# Mutating an antibody Fv against a DUF7684 protein

The starting design is an antibody Fv set against a helical, largely acidic surface of a DUF7684 domain-containing protein from Pseudomonadota. Every structure and outcome here is a model's prediction, not an experimental result.

Target: MAKCIVLRSTTPYSEEHEPLLRSVLDEQPSLFAVVGAKSQTWEDAMDWLCVHLRLGDAHSDRFCKTTSHTQETLEEVVAFAEEWCALRGLAKDIRVMEL

Starting design: VH: EVQLVQSGAEVKKPGESLKISCKGSGYTFDKVYFGWVRQMPGKGLEWMGMIRLKHGVVYYSEKFKVQVTISADKSISTAYLQWSSLKASDTAMYYCARADPRIGPYDMYWGQGTLVTVSS VL: DIVMTQTPLSLSVTPGQPASISCRSSQSLLLPYEREFVHWYLQKPGQSPQLLIYEVSKRASGVPDRFSGSGSGTDFTLKISRVEAEDVGVYYCMQHRLPHFTFGQGTKVEIK

Folding the sequences together gives this model.
């Protein structure tokens, strides 16, 4: 399934959020984009989770592409995700999550 | 080959500030982390924290997060460990280590260590 | 935070004899698919640490087969089947659950 998920969060990632990241990966997104001043911690955490789940091999990138957006509005990041999907021939299926 | 070169040994007095460095070579700087490890004289290894060079976010161990500052200068591939006011208990060997989570964060490249001596 | 506790903290061994070092975590490290990120390092005198064993039981490149690792859950063991003079140093277990890394206290191995 080719899907883009945009997470908007006002707080940094913490370990209590791991179940949320797992639920995101269960949807098999192609892109996980995070919006907010602390979005880099969420990008890192998803990358770490992918490492743990793929058992330490070179296939971590197949889980999803991750990006963080500290200076952009939610609207700008949704537009980024739409363009990202369009350039790859993926359906324009953007789901926004707020935390 | 990846090489990590740390700054030279330091002899300081309590209350002084200090910033030591770790310079990497031979790699790109996407999702790589530089970590710091303390080894007090005659004691074991203690993980202090790490920084992702690309965006500068620091992940401290709880013990060290108010004791030191970890920073980086991406343009020169260098990570830093810094004290605003040294204590005698900061006397230790400090190693930097580079970890790449995508290939195995346990398979680190280690610097040669920087000996910091703090005495009256 | 996860704590890693090593025993013994010091070991004096006659050359050619076996050695065994235990590492216990404060909570289970077992992950889905029975993966545990527990690793062993050797720090020889005057050197930086070097990787010996990763993911409980896998030997790093160039590590002799006299070194073996085992364990699951909370209890992990490093064994040296026949200790040689070049094996002296301090052995550390380490776990990672990013962004957290934890070393055990270390086990000093000496030749007597």
């Amino acid at each position: 399934m080719a899907k883009c998920i945009v997470l908007r969060s006002t707080t940094p990632y913490s370990e209590e959020h791991e179940p949320l990241l797992r639920s995101v990966l269960d949807e098999q997104p192609s892109l996980f984009a995070v919006v907010g001043a602390k979005s880099q911690t969420w990008e890192d955490a998803m990358d770490w989770l992918c490492v743990h789940l793929r058992l330490g091999d070179a296939h971590s990138d197949r889980f999803c592409k991750t990006t963080s957006h500290t200076q952009e509005t939610l609207e700008e990041v949704v537009a980024f995700a739409e363009e990202w999907c369009a350039l790859r021939g993926l359906a324009k299926d953007i789901r926004v999550m707020e935390l | 080959e990846v090489q990590l070169v740390q700054s030279g040994a330091e002899v300081k007095k309590p209350g002084e500030s200090l910033k030591i460095s770790c310079k990497g070579s031979g790699y790109t700087f996407d999702k790589v982390y530089f970590g710091w490890v303390r080894q007090m004289p005659g004691k074991g290894l203690e993980w202090m924290g790490m920084i992702r060079l690309k965006h500068g976010v620091v992940y401290y161990s709880e013990k060290f997060k108010v004791q030191v500052t970890i920073s980086a200068d991406k343009s020169i591939s260098t990570a830093y460990l810094q004290w605003s006011s040294l204590k005698a208990s900061d006397t230790a060997m400090y190693y930097c280590a580079r970890a790449d989570p995508r290939i195995g964060p346990y398979d680190m490249y280690w610097g040669q260590g920087t000996l910091v001596t703090v005495s009256s | 935070d996860i704590v890693m506790t090593q025993t013994p903290l010091s070991l004096s061994v006659t050359p050619g004899q076996p050695a065994s070092i235990s590492c216990r975590s404060s909570q289970s490290l077992l992950l889905p698919y029975e993966r545990e990120f527990v690793h062993w390092y050797l720090q020889k005198p005057g050197q930086s640490p070097q990787l010996l064993i990763y993911e409980v039981s896998k030997r790093a490149s160039g590590v002799p087969d006299r070194f073996s690792g085992s364990g699951s859950g909370t209890d992990f063991t490093l064994k040296i089947s026949r200790v040689e003079a070049e094996d002296v140093g301090v052995y550390y277990c380490m776990q990672h659950r990013l962004p957290h890394f934890t070393f055990g206290q270390g086990t000093k191995v000496e030749i007597k």

Numbering runs sequentially along each chain, and antibody residues are marked heavy or light. Heavy Y33, R52, H55 and Y59 make polar contacts with target D44, while heavy Y33 and Y59 and light L98 and P99 surround target W48. Light F37 rests on target H52, and light R97 forms a salt bridge with target E18. Each mutant is compared with the baseline, the best design so far.

## 1. Heavy I103P

The heavy I103P mutant is predicted to bind worse and is dropped. This CDR-H3 isoleucine has no lasting target contact, and proline only grazes target V51 and D57. Hydrogen bonds from heavy Y33 to target D44 and light H100 to target E15 disappear, perhaps because proline constrains the loop and disturbs the wider fit.

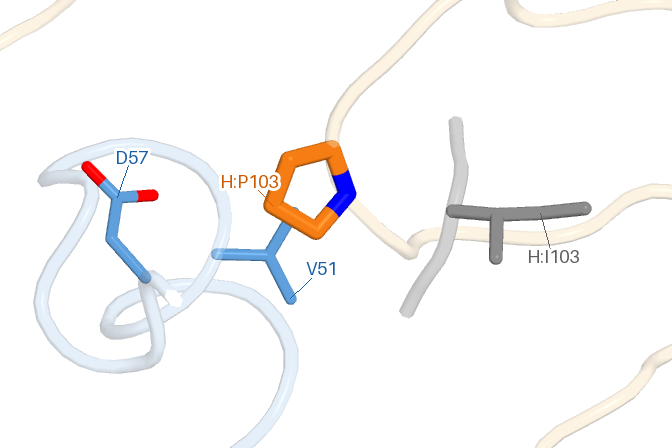
Heavy I103P near target V51 and D57, with the old binder laid onto the new pose, the old side chain gray, the new one orange and target residues blue. In every panel, a dashed line is a polar contact in that particular model; the discussion ignores those that don't recur across predictions.

## 2. Heavy M50L

The predicted interface with heavy M50L is about as good as the baseline's, so methionine stays. It only brushes target W48 from CDR-H2, and leucine gives up that marginal contact at no apparent cost.

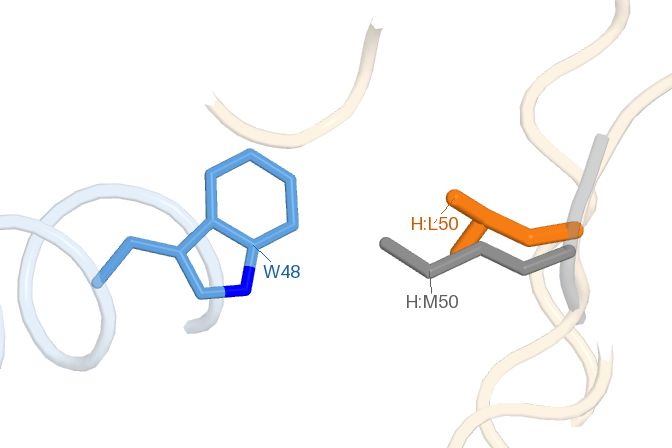
Heavy M50L beside target W48.

## 3. Light R97Y

With light R97Y, predicted engagement with the target strengthens, making this the new baseline. In CDR-L3, the salt bridge to target E18 becomes a hydrogen bond, and the ring lies against target H52. Elsewhere, light R35 hydrogen-bonds to the backbone of target H52, light E55 pairs with target R54, and heavy M50 settles onto target W48. In this background, tyrosine may help by adding packing while keeping a polar link.

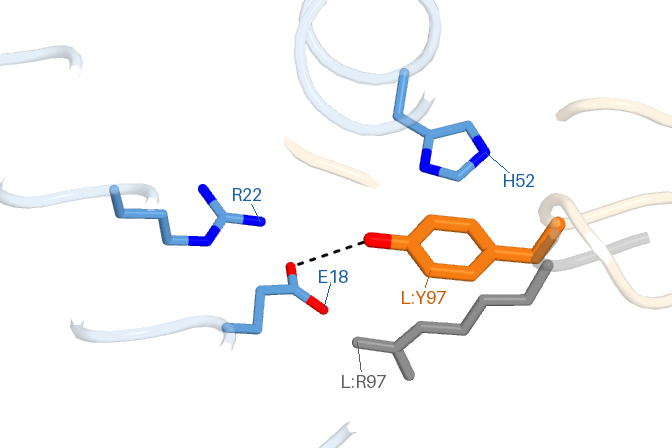
Light R97Y with target E18, R22 and H52.

## 4. Light E34G + Y97R + L98I

Light E34G + Y97R + L98I is likely a major setback and is discarded. In the baseline, light E34 has no persistent contact, light Y97 touches target E18 and H52, and light L98 meets target W48 and H52. The mutant cannot be placed reliably, so there are no new contacts to interpret and no single mutation to blame.

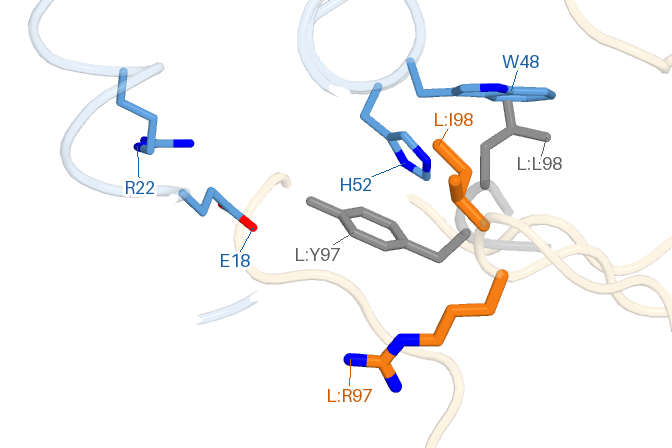
Light L98I and Y97R with target E18, R22, W48 and H52.

## 5. Heavy V57T

With heavy V57T in place, predicted binding falls, so valine stays. Valine sits against target Q40 from CDR-H2, whereas threonine only skims target Q40 and T41, and heavy M50 loses its packing on target W48. Since the two residues have similar shapes, the methyl that becomes a hydroxyl probably supplies useful nonpolar contact.

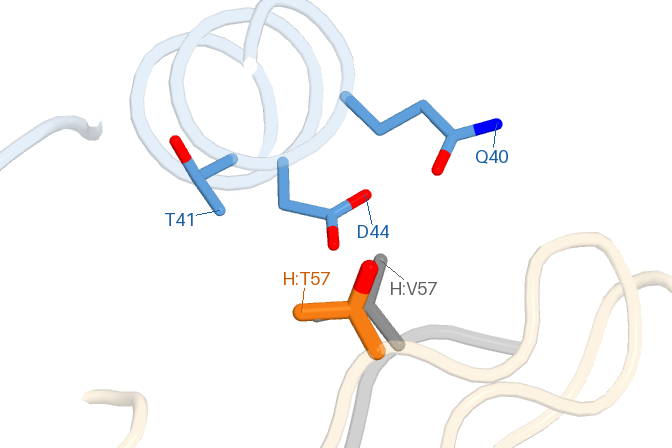
Heavy V57T near target Q40, T41 and D44.

## 6. Heavy Y33E + light E55R + light Y97W

With heavy Y33E + light E55R + light Y97W, the antibody is expected to hold the target far less firmly, and the baseline stands. No dependable pose emerges, so only the old contacts offer clues. Heavy Y33E removes a ring from target W48, light E55R turns the partner of target R54 positive, and light Y97W removes the hydroxyl available to target E18. Any of these could contribute.

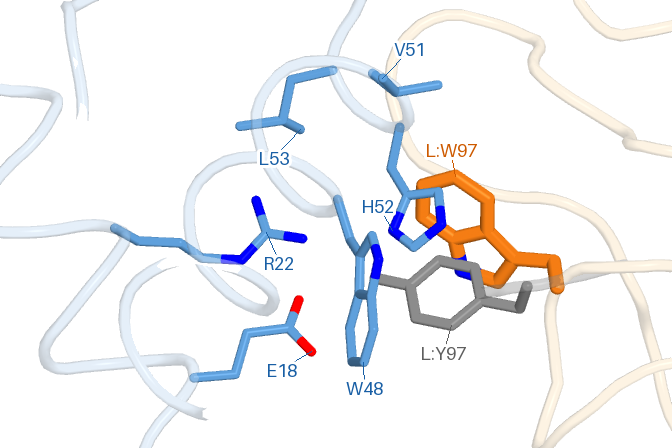
Light Y97W, laid onto the earlier design's pose, with target E18, R22, W48 and H52.

## 7. Heavy P101L + heavy G104E + light P99L

The heavy P101L + heavy G104E + light P99L mutant is predicted to bind better, and all three mutations enter the baseline. In CDR-H3, heavy P101 scarcely reaches target V51, whereas leucine lies against target D47 and W48. Heavy E104 hydrogen-bonds to target H59 where glycine had no regular partner. In CDR-L3, light residue 99 trades target W48 for D44 and A45.

Nearby, heavy Y33 gains packing on target D44 and heavy P105 on target W48, while heavy R52 and Y59 lose some of theirs. Fuller coverage of this helix plausibly helps, though the credit cannot be divided.

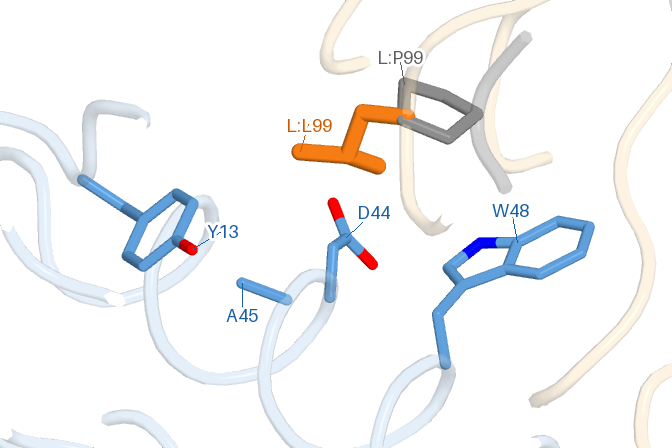
Light P99L with target Y13, D44, A45 and W48.

## 8. Heavy H55E

The computed interface with heavy H55E is far worse than the baseline's, and histidine is kept. Glutamate still touches target Q40 but loses the hydrogen bond to target D44. Salt bridges from heavy R52 to target D47 and heavy K54 to target E43 also go, and new contacts from heavy K31 do not compensate. The likely trouble is repulsion from placing a carboxylate near target E43 and D44.

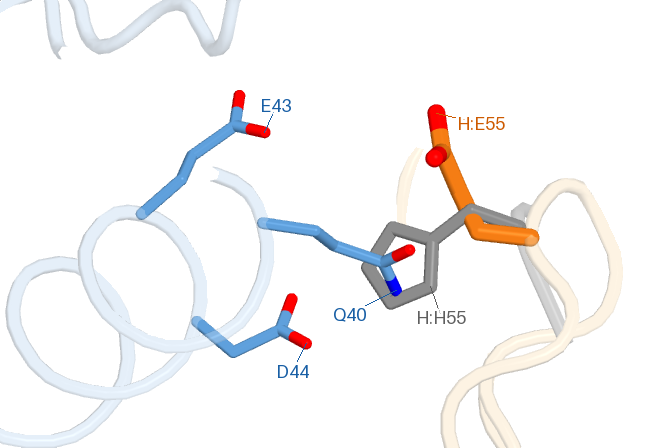
Heavy H55E beside target Q40, E43 and D44.

## 9. Heavy Y33W

The heavy Y33W mutant's predicted engagement remains steady, and the baseline keeps tyrosine. Tryptophan preserves this CDR-H1 position's packing against target D44 and W48 but hydrogen-bonds to neither. Those bonds seem dispensable when a large aromatic ring covers the same surface.

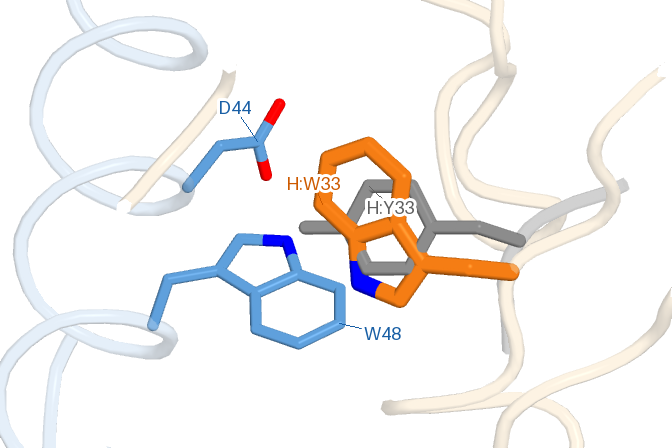
Heavy Y33W with target D44 and W48.

## 10. Heavy Y33I

Heavy Y33I is likely a setback and is not kept. Isoleucine still meets target W48 but loses both hydrogen bonds and the packing on target D44. Heavy L101 also slips off target D47, and heavy P105 off target V51. Set beside tryptophan, this suggests that the position needs a broad, flat side chain spanning target D44 and W48.

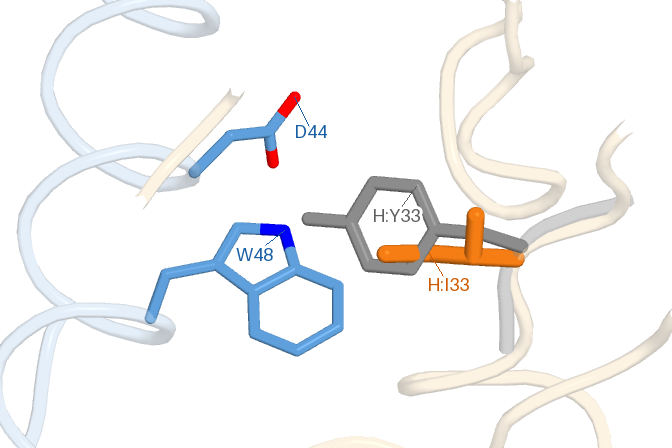
Heavy Y33I with target D44 and W48.

## 11. Light Y97R

With light Y97R in place, predicted binding stays level, so tyrosine remains. Arginine gives up hydrogen bonds to target E18 and R22 and only brushes target H52, while light L98 gains contact with target Y13. The contacts do not explain why this costs so little, but tyrosine's earlier advantage appears to depend on the surrounding sequence.

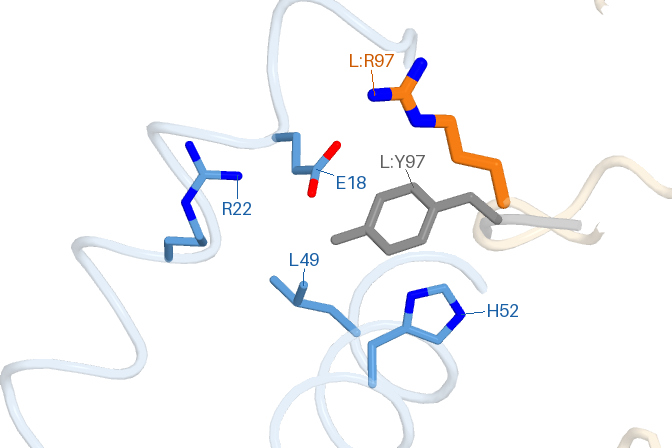
Light Y97R with target E18, R22, L49 and H52.

## 12. Heavy L101P + light H96T + light L99M

With heavy L101P + light H96T + light L99M, the modelled grip is far weaker, and the baseline stands. Proline keeps target W48 but loses D47, and heavy P105 leaves target V51. Light residue 96 makes only glancing contact before and after, while light M99 adds target Y13 and W48 to leucine's partners. Weaker CDR-H3 packing may contribute, although no mutation is isolated.

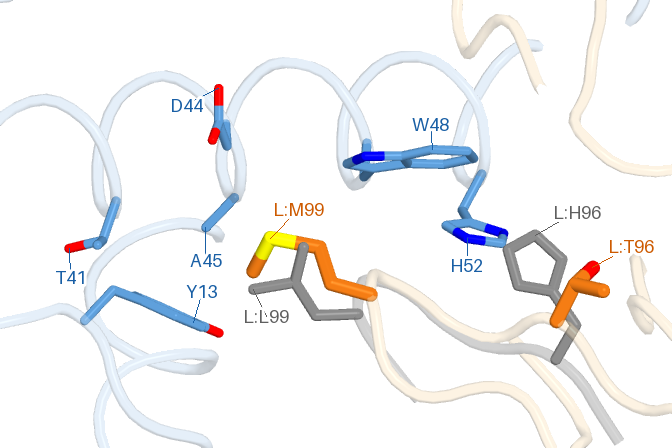
Light L99M and H96T with target Y13, D44, A45, W48 and H52.

## 13. Heavy H55Y + light H96L + light L99M

The heavy H55Y + light H96L + light L99M mutant is predicted to bind worse and is set aside. Heavy Y55 hydrogen-bonds to target E43 instead of D44, and heavy K54 loses its salt bridge to that glutamate. Light L96 now rests on target W48, and light M99 again reaches target Y13 and W48. Extra packing does not ensure a gain, and the cost could lie in either chain.

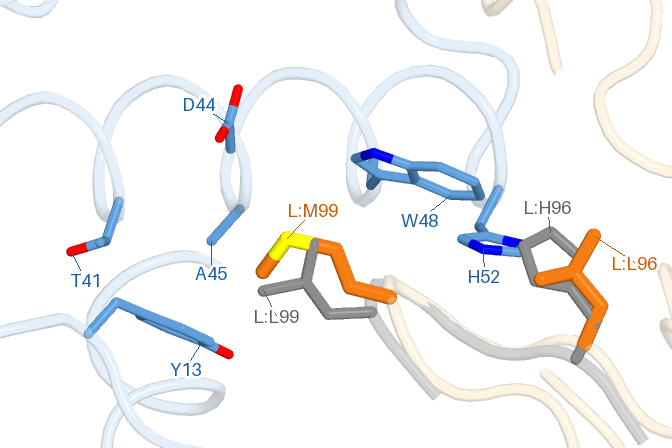
Light L99M and H96L with target Y13, D44, A45, W48 and H52.

## 14. Heavy Y33V + K54H + Y106D

Heavy Y33V + K54H + Y106D is likely a large step back and is dropped. Valine loses tyrosine's hold on target D44 and W48, and histidine reduces the salt bridge with target E43 to a hydrogen bond. Heavy residue 106 has no stable target contact in either form, and heavy M50 and P105 both come off target W48. Losing the ring at heavy 33 fits the isoleucine result, but the other mutations may add to the damage.

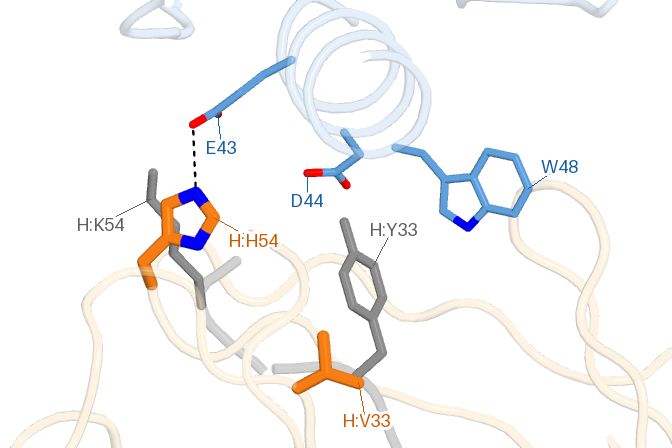
Heavy Y33V and K54H with target E43, D44 and W48.

## 15. Light P32I

With light P32I, predicted engagement is essentially unchanged, and proline stays. In CDR-L1, packing against target R22 gives way to a backbone hydrogen bond with it. Light Y97 loses several contacts but picks up target E15, while light Y33 reaches target H52. This region seems to accept alternative arrangements.

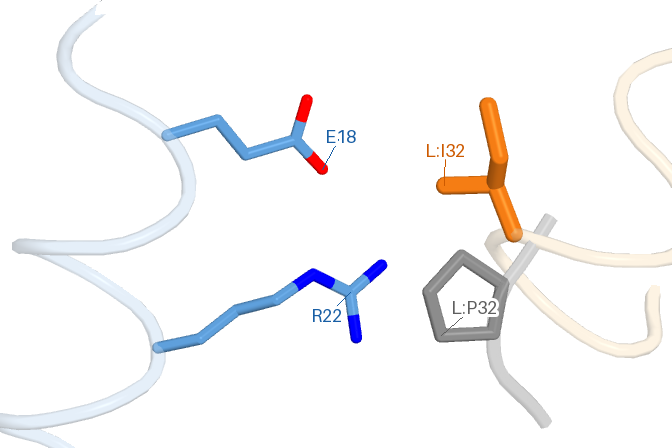
Light P32I near target E18 and R22.

## 16. Heavy R52N

Heavy R52N is likely a wash, so arginine is retained. Its salt bridges to target D44 and D47 are replaced by a hydrogen bond and packing with target D44, and heavy K54 no longer pairs with target E43. A neutral polar contact apparently serves about as well as a positive charge here.

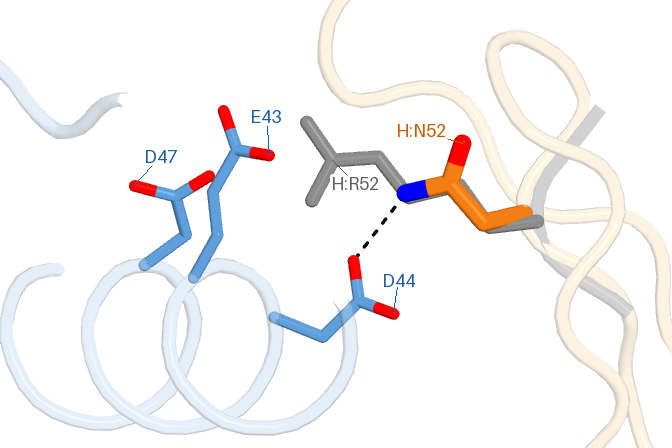
Heavy R52N with target E43, D44 and D47.

## 17. Light Y33F

With light Y33F in place, computed binding stays level, and the baseline is unchanged. Both rings lean on target L53 from CDR-L1, suggesting that the hydroxyl adds little to this hydrophobic contact.

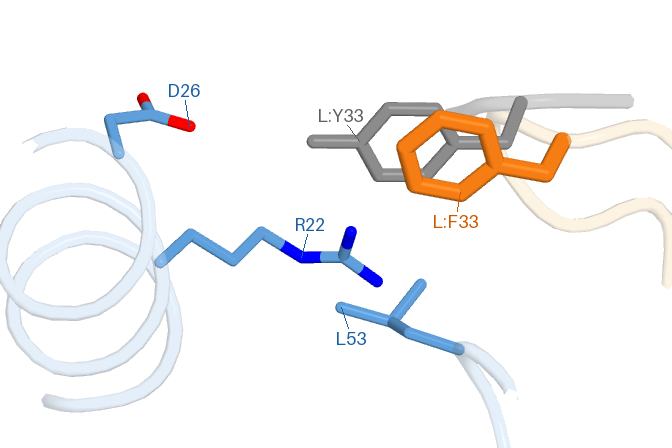
Light Y33F with target R22, D26 and L53.

## 18. Heavy R52F + light Y33Q + light F37Q

With heavy R52F + light Y33Q + light F37Q, the antibody is predicted to hold much less firmly, and none of the mutations is kept. Heavy F52 lies against target D44 and W48 but cannot form arginine's salt bridges. Light Q33 loses target L53, while light Q37 still meets target H52. The antibody shifts, and heavy Y33 loses both hydrogen bonds and its packing on target D44. Crowding by the new ring is one possible cause, but the light-chain mutations could also matter.

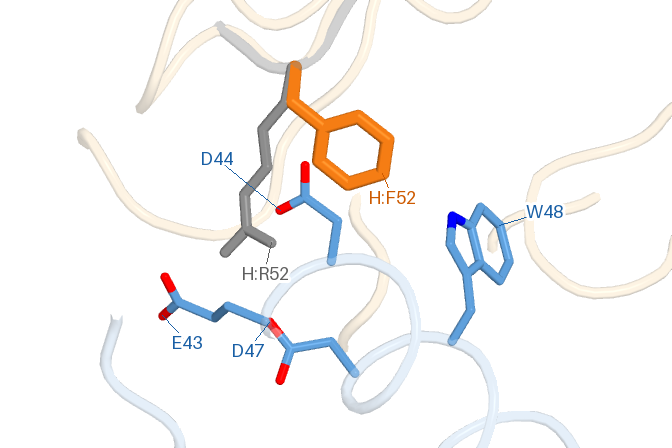
Heavy R52F with target E43, D44, D47 and W48.

## The best design and what the target wants

The best design is mutant 7, which carries light R97Y + heavy P101L + heavy G104E + light P99L. It is predicted to bind far better than the start, with moderate confidence in the modelled interface.

Final design: VH: EVQLVQSGAEVKKPGESLKISCKGSGYTFDKVYFGWVRQMPGKGLEWMGMIRLKHGVVYYSEKFKVQVTISADKSISTAYLQWSSLKASDTAMYYCARADLRIEPYDMYWGQGTLVTVSS VL: DIVMTQTPLSLSVTPGQPASISCRSSQSLLLPYEREFVHWYLQKPGQSPQLLIYEVSKRASGVPDRFSGSGSGTDFTLKISRVEAEDVGVYYCMQHYLLHFTFGQGTKVEIK

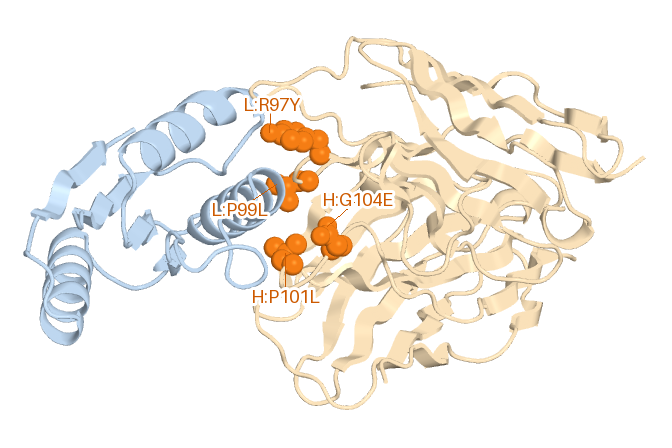
The whole final complex, with the target pale blue, the binder pale orange and side chains that differ from the start as orange spheres.

The predictions favor a binder that covers target W48 with aromatic and aliphatic side chains while offering hydrogen bonds to target D44. That means tyrosine or tryptophan at heavy 33, a donor such as arginine or asparagine at heavy 52, histidine at heavy 55, and valine at heavy 57 against target Q40. Leucines at heavy 101 and light 99, with glutamate at heavy 104 reaching target H59, are favored as a set.

Toward target E18, R22, H52 and L53 there is more latitude. Tyrosine at light 97 helps in the starting background, though arginine later does about as well. Light 32 accepts proline or isoleucine, and light 33 tyrosine or phenylalanine.

The predictions argue most clearly against glutamate at heavy 55, beside the target's acidic patch. They also disfavor a smaller aliphatic residue at heavy 33, threonine at heavy 57 and proline at heavy 103.